# Shaping a nanobody against an MqsR family toxin

The target is an MqsR family toxin from Megamonas hypermegale, part of a type II toxin-antitoxin system. The site centers on a helix near its N-terminus, acidic at the start and more hydrophobic and basic farther along.

Target sequence: MSSIDDIEEFLCKVRVLIANNKFRFLKKRKKNMISLALLGLTPEDIPEIIAELRYENYSSGPEDDRDREDKNCIWVFGYQYEEYEIYIKLKITTEELLNISFHIAEYPMKYPHKN

Starting nanobody, 126 residues: DVQLVESGGGLVQAGGSLRLSCAASGFTFSTYLMYWGRQAPGKGREWVSGILGDGDATAYASSVKGRFTISRDNAKNTLYLQMNNLKPEDTALYYCVKSQSSSLAYPVRSPSSLYWGQGTQVTVSS

Backbone model:
């Protein structure tokens, strides 16, 4: 579990990358596109939502990306959008912010720093 | 020894301007992401603005966008925040932060790797 300081540093990096057009969303994941359709959103809406994340939205990470042998790079956040809770998984690569998951949460999420 | 020393705060009337400085030492300043945070009395911390090591990429909180400008002078190891059109809600202790790594891609490892300045007080009267 990360401290508030660690989360805020990660979110600073996230905001800088988004503001400078260094953002990529994984459209190939079916769950992502199905959820966007259900939410009435398009991929172009996603950066604004991610830039609004705060430390209260933190759920877990950093964790290893086992598929890529990358250590301590996977971060998970939850975001309330209307009546839905959105599961958001992020990774910073050498070049950009990668949004791996953006879909309706299948189970209630936990928020270690939310009051 | 990492040291971050903020200056340039003070009392100013609404609509006024201030320029904050953060003098950095003890690390390779030009390679680190730096940012400004602030904390108003009795409130939680708020991220204000960030800037990459080369100075080309910046970001701002929505509450300050268009009014504040972050910059850095890597030859002088100094981070700046130009604050224009100040409002009473900008009243806070402002502090600069050195990121934990020299690269955006490196994972955050430990809170002991973050370094904070002591802060400089900005007070905006109505």
């Amino acid at each position: 579990m990360s401290s508030i300081d660690d989360i805020e540093e990660f979110l600073c990096k996230v905001r800088v990358l988004i503001a400078n057009n260094k953002f990529r969303f994984l459209k190939k994941r079916k769950k992502n596109m199905i959820s966007l359709a259900l939410l009435g959103l398009t991929p172009e809406d996603i950066p604004e939502i991610i830039a609004e994340l705060r430390y209260e939205n933190y759920s877990s990470g950093p964790e290893d990306d086992r598929d890529r042998e990358d250590k301590n790079c996977i971060w998970v956040f939850g975001y309330q959008y209307e009546e839905y809770e959105i599961y958001i998984k992020l990774k910073i690569t050498t070049e950009e912010l990668l949004n791996i998951s953006f879909h309706i949460a299948e189970y209630p999420m936990k928020y270690p720093h939310k009051n | 020894d990492v040291q971050l020393v903020e200056s340039g705060g003070g009392l100013v009337q609404a609509g006024g301007s201030l320029r904050l400085s953060c003098a950095a030492s003890g690390f390779t300043f030009s390679t680190y992401l730096m940012y400004w945070g602030r904390q108003a009395p009795g409130k939680g911390r708020e991220w204000v603005s960030g800037i990459l090591g080369d100075g080309d990429a910046t970001a701002y909180a929505s509450s300050v966008k268009g009014r504040f400008t972050i910059s850095r002078d890597n030859a002088k190891n100094t981070l700046y925040l130009q604050m224009n059109n100040l409002k009473p809600e900008d009243t806070a202790l402002y502090y600069c932060v050195k990121s934990q790594s020299s690269s955006l891609a490196y994972p955050v490892r430990s809170p002991s790797s973050l370094y904070w300045g002591q802060g400089t007080q900005v007070t905006v009267s109505s």

Numbering runs sequentially along each chain, without an antibody scheme. Initially, the binder's CDR3 loop meets target Asp5, Asp6, Glu9, Lys13 and Leu17, while CDR2 reaches Arg15, Val16 and Asn20. Each trial makes substitutions in the incumbent, the best design so far. Every structure and outcome here is computed, not measured.

## CDR3 along the helix

Trial 1 tries S99L; binding rises, per the model. Binder Ser99 rests against target Glu9, whereas leucine also reaches Cys12, and binder Ser101 gains a hydrogen bond to Glu9. The larger nonpolar side chain probably fills this space better. Leu99 joins the incumbent.

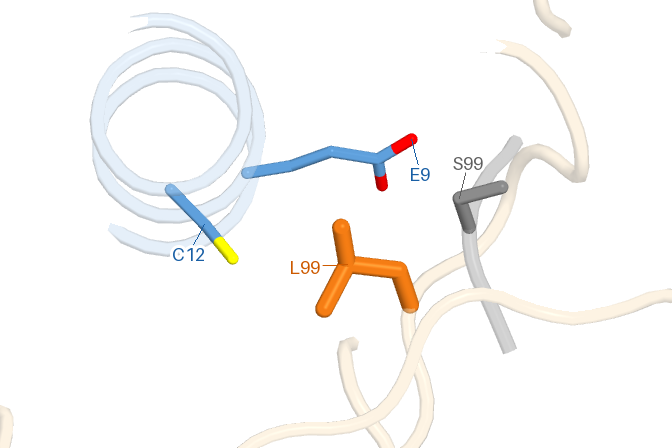
S99L beside target Glu9 and Cys12, with the old side chain gray, the new one orange and target residues blue. These views use one predicted model apiece and draw its polar contacts as dashes; the text goes by what most predictions agree on, which may be fewer bonds.

Introduce S101G, S103R and P107G in trial 2, and you get a steep decline in predicted binding. The variant has no reliable placement on the target. Binder Ser101 normally hydrogen-bonds to target Glu9 and Lys13, and Ser103's backbone to Lys13. Losing a hydroxyl, adding positive charge near lysine and loosening the loop could each contribute.

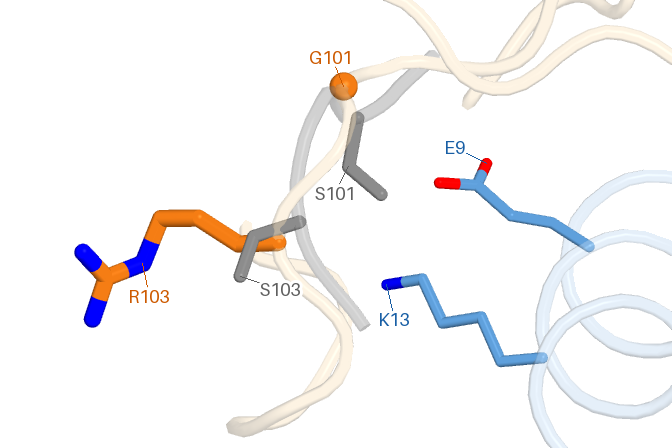
S101G and S103R with target Glu9 and Lys13.

A quick pass on L99K in trial 3: it seems to hurt predicted binding badly. Leucine's fit against target Glu9 and Cys12 gives way to an uncertain pose. Despite the nearby glutamate, this spot apparently prefers a hydrocarbon to a positive charge.

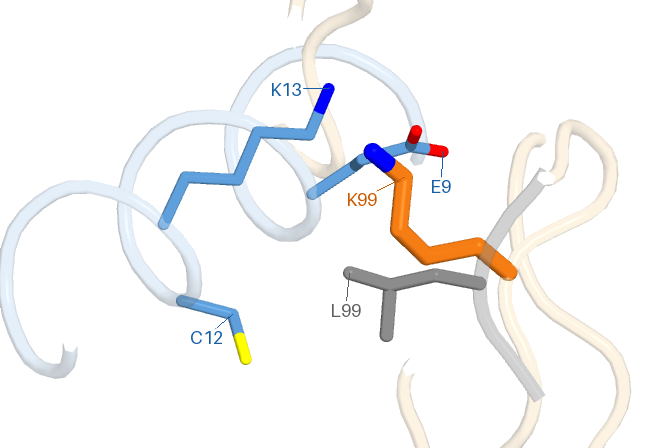
L99K overlaid on the earlier design's pose, with target Glu9, Cys12 and Lys13.

Trial 4 tries D54S, L99S and Y106R; modelled binding drops. Binder position 54 makes no lasting contact either way, and Arg106 only grazes target Lys13. Ser99 gives up target Cys12, and binder Ser101 loses hydrogen bonds to Glu9 and Lys13. Undoing trial 1 is a plausible cause, though not an isolated one.

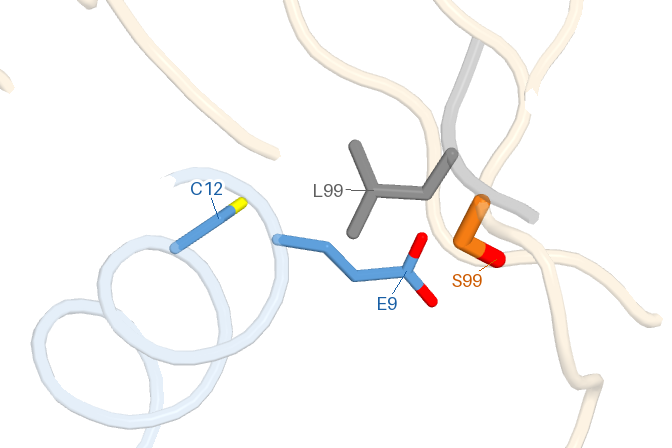
L99S with target Glu9 and Cys12.

Introduce L99S, Q100E and L114A in trial 5, and predicted binding declines. Binder Ser99 scarcely reaches target Glu9. Glu100 keeps its backbone bond to Glu9 but puts like charges together and loses glutamine's hydrogen bond to target Asp6. Ala114 lets go of target Asp5. Any of these might explain the decline.

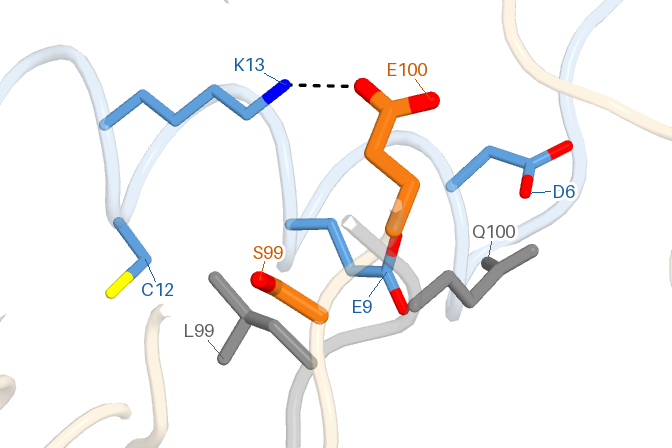
Q100E and L99S with target Asp6, Glu9, Cys12 and Lys13.

## The middle of CDR3 and its flanks

A quick pass on A105T in trial 6: it seems to help predicted binding. Binder Ala105 simply touches Thr94, in a target loop beside the helix. Threonine hydrogen-bonds to that residue's backbone and also reaches Glu95, suggesting that a small side chain with both hydroxyl and methyl suits this polar edge. Thr105 is carried forward.

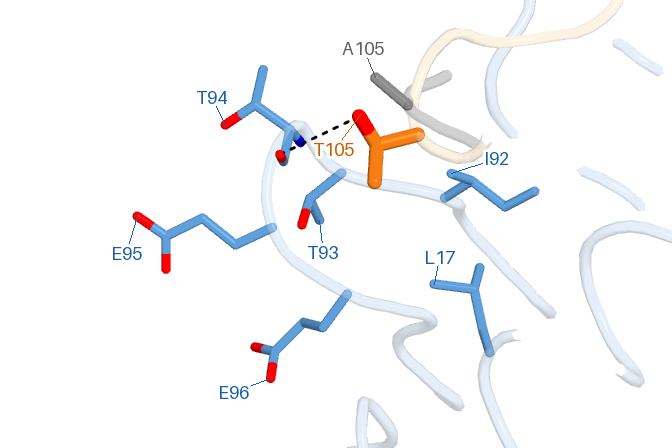
A105T with target Leu17 and Ile92 through Glu96.

Trial 7 tries S101Y, T105G and S110P; binding plunges, per the model. No dependable pose emerges. In the incumbent, all three binder residues make hydrogen bonds: Ser101 to target Glu9 and Lys13, Thr105 to Thr94, and Ser110 to Asp6. Tyrosine may be too bulky, while glycine and proline lack hydroxyls.

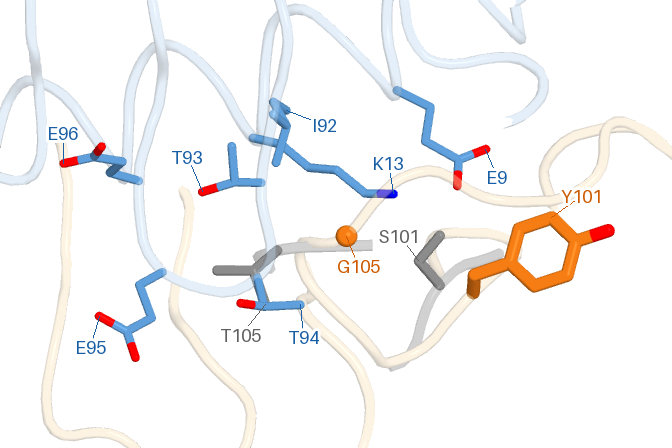
T105G and S101Y with target Glu9, Lys13 and Ile92 through Glu96.

Introduce L104Y, T105N and L114N in trial 8, and you get a large fall in predicted binding. The complex cannot be modelled with confidence. Binder Leu104 normally nestles against target Lys13, Val16 and Leu17, and Leu114 against Asp5 and Glu9. Disturbing these nonpolar contacts may matter, as may replacing Thr105.

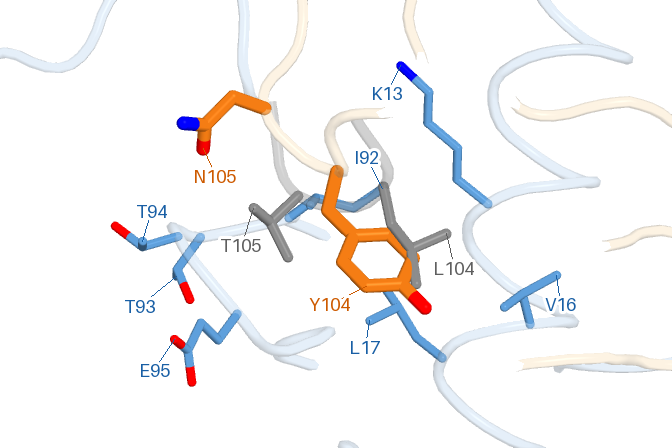
L104Y and T105N with target Lys13, Val16, Leu17 and Ile92 through Glu95.

## CDR1, CDR2 and neighboring CDR3

A quick pass on S30R in trial 9: it looks about neutral for predicted binding. Neither side chain at this CDR1 position steadily touches the target, which probably explains the indifference. Binder Thr105 picks up target Ile92, but the incumbent stays.

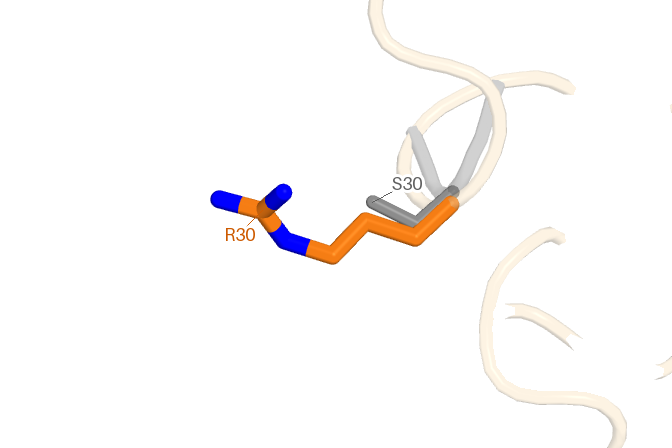
S30R, with no target residue close enough to draw.

Trial 10 tries G55D; modelled binding drops. This CDR2 position has no persistent target contact before or after, and binder Thr105 actually gains contact with target Ile92 and Thr93. The contacts do not explain the loss.

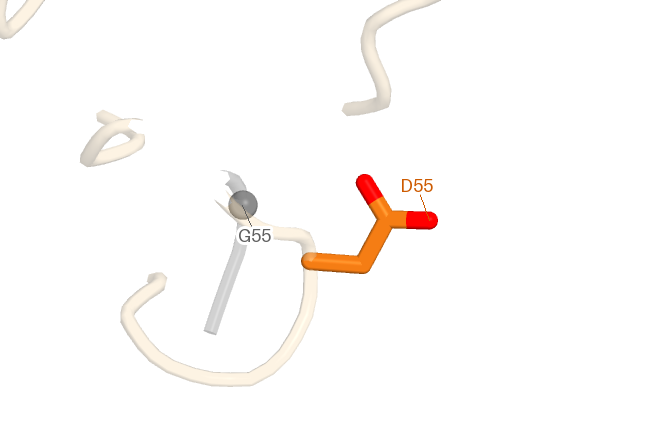
G55D, with no target residue near enough to show.

Introduce A57N, S103N and L104E in trial 11, and predicted binding declines sharply. The binder's placement becomes uncertain. Its Ala57 ordinarily touches target Asn20, and Ser103's backbone bonds to Lys13. Glu104 would bring charge against target Val16 and Leu17, a likely penalty, although the three substitutions cannot be separated.

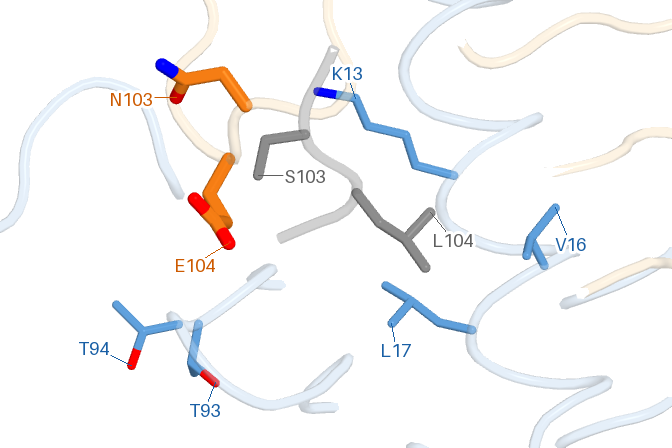
L104E and S103N overlaid on the earlier design's pose, with target Lys13, Val16, Leu17, Thr93 and Thr94.

A quick pass on G50E in trial 12: it seems to hurt predicted binding severely. Binder Gly50 just brushes target Val16, while glutamate presses against Cys12, Arg15 and Val16 and forms a salt bridge with Arg15. However, binder Thr58 loses its backbone bond to target Asn20, and Ala59 loses Val16. The added bulk may wedge CDR2 away from the helix.

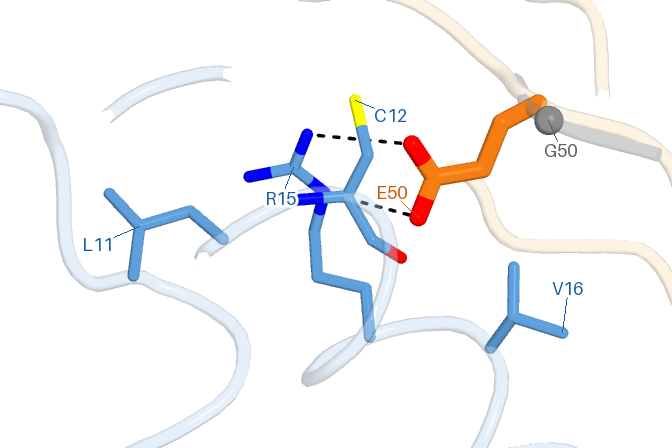
G50E with target Leu11, Cys12, Arg15 and Val16.

Trial 13 tries L33R; binding drops steeply, per the model. Binder Leu33, in CDR1, only skims target Lys13, yet arginine leaves no trustworthy pose. Crowding or repulsion from that lysine could be responsible.

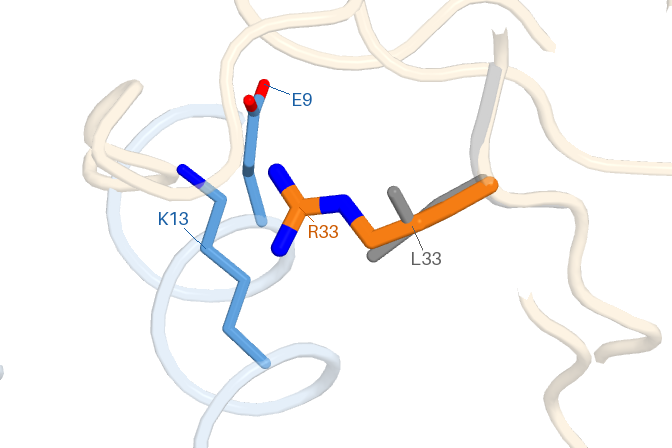
L33R overlaid on the earlier design's pose, with target Glu9 and Lys13.

## Around the acidic patch and the helix edges

Introduce Q100R in trial 14, and you get a decline in predicted binding. Arginine keeps glutamine's backbone bond to target Glu9 and adds salt bridges to Asp6 and Glu9. Elsewhere, binder Tyr35 and Thr58 lose hydrogen bonds to target Glu8 and Asn20, and Leu99 loses Cys12. The charge pairing appears to come at the expense of overall fit.

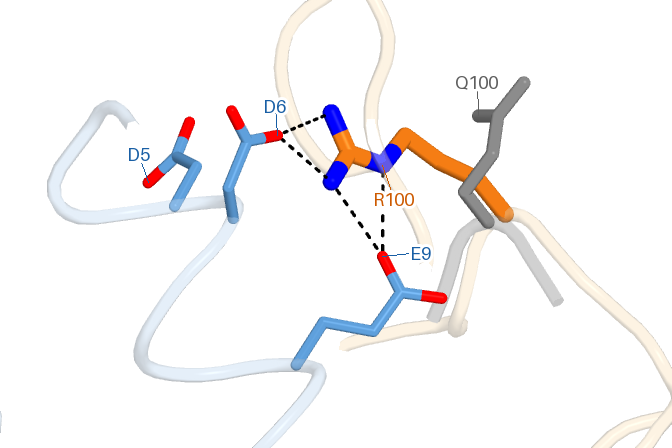
Q100R with target Asp5, Asp6 and Glu9.

A quick pass on S112E in trial 15: it seems to hurt predicted binding. Binder Ser112 makes a backbone hydrogen bond to target Asp6, which glutamate hardly reaches. Binder Gln100 gains bonds, but Val108 leaves target Glu9 and Phe10, and Tyr106 loses its backbone bond to Lys13. Repulsion from the acidic patch may shift the loop.

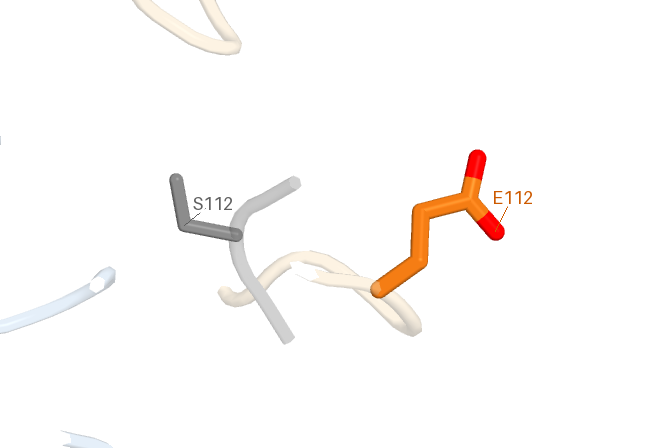
S112E with the old binder overlaid on the new pose and no target residue close enough to draw.

Trial 16 tries L52S, G55D and Y106Q; modelled binding rises. Binder position 52 loses its faint contact with target Val16, Asp55 has no steady partner, and Gln106 keeps tyrosine's backbone bond to Lys13. Binder Thr105 gains target Ile92, while Arg45's salt bridge to Asp5 and Ser103's bond to Lys13 disappear. These contacts offer no clear explanation. G55D alone fared worse, so the gain presumably involves one or both companions. All three are kept.

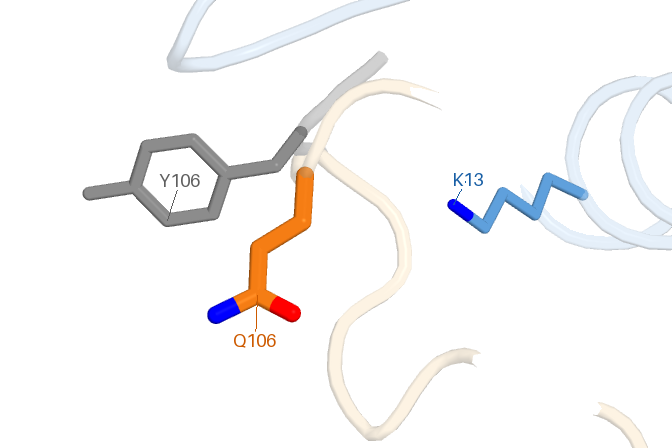
Y106Q with target Lys13.

## The assembled interface

The best design carries L52S, G55D, S99L, A105T and Y106Q. Its interface is confidently modelled, and its predicted binding is far better than the starting nanobody's.

Final sequence: DVQLVESGGGLVQAGGSLRLSCAASGFTFSTYLMYWGRQAPGKGREWVSGISGDDDATAYASSVKGRFTISRDNAKNTLYLQMNNLKPEDTALYYCVKLQSSSLTQPVRSPSSLYWGQGTQVTVSS

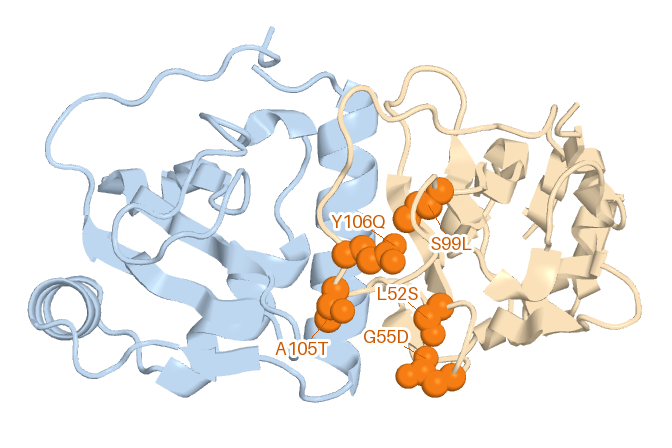
The whole final complex, with the target pale blue, the binder pale orange and side chains that differ from the start as orange spheres.

## What this target wants

The predictions favor a binder whose CDR3 lies along the helix, with leucine at 99 against target Glu9 and Cys12, and threonine at 105 against the stretch from Ile92 to Glu95. Both choices are supported by single substitutions.

Other CDR3 preferences are less certain, resting mostly on modelled contacts and grouped changes. Nonpolar Leu104 covers target Val16 and Leu17, Val108 meets Phe10 and Trp75, and Leu114 lies against Asp5 and Glu8. Small serines at 101, 110 and 112 supply hydrogen bonds among target Asp6, Glu9 and Lys13, and neutral Gln100 bonds to Glu9 through its backbone. Outside CDR3, binder Tyr35, Trp47, Thr58 and Ala59 hold the helix from Cys12 to Asn20, with glycine leaving room at 50.

The predictions disfavor adding positive charge at binder positions 33, 99 or 100, and glutamate at 50 or 112. Even new salt bridges accompany weaker predicted binding here, so the favored approach is a close fit from nonpolar and small polar side chains.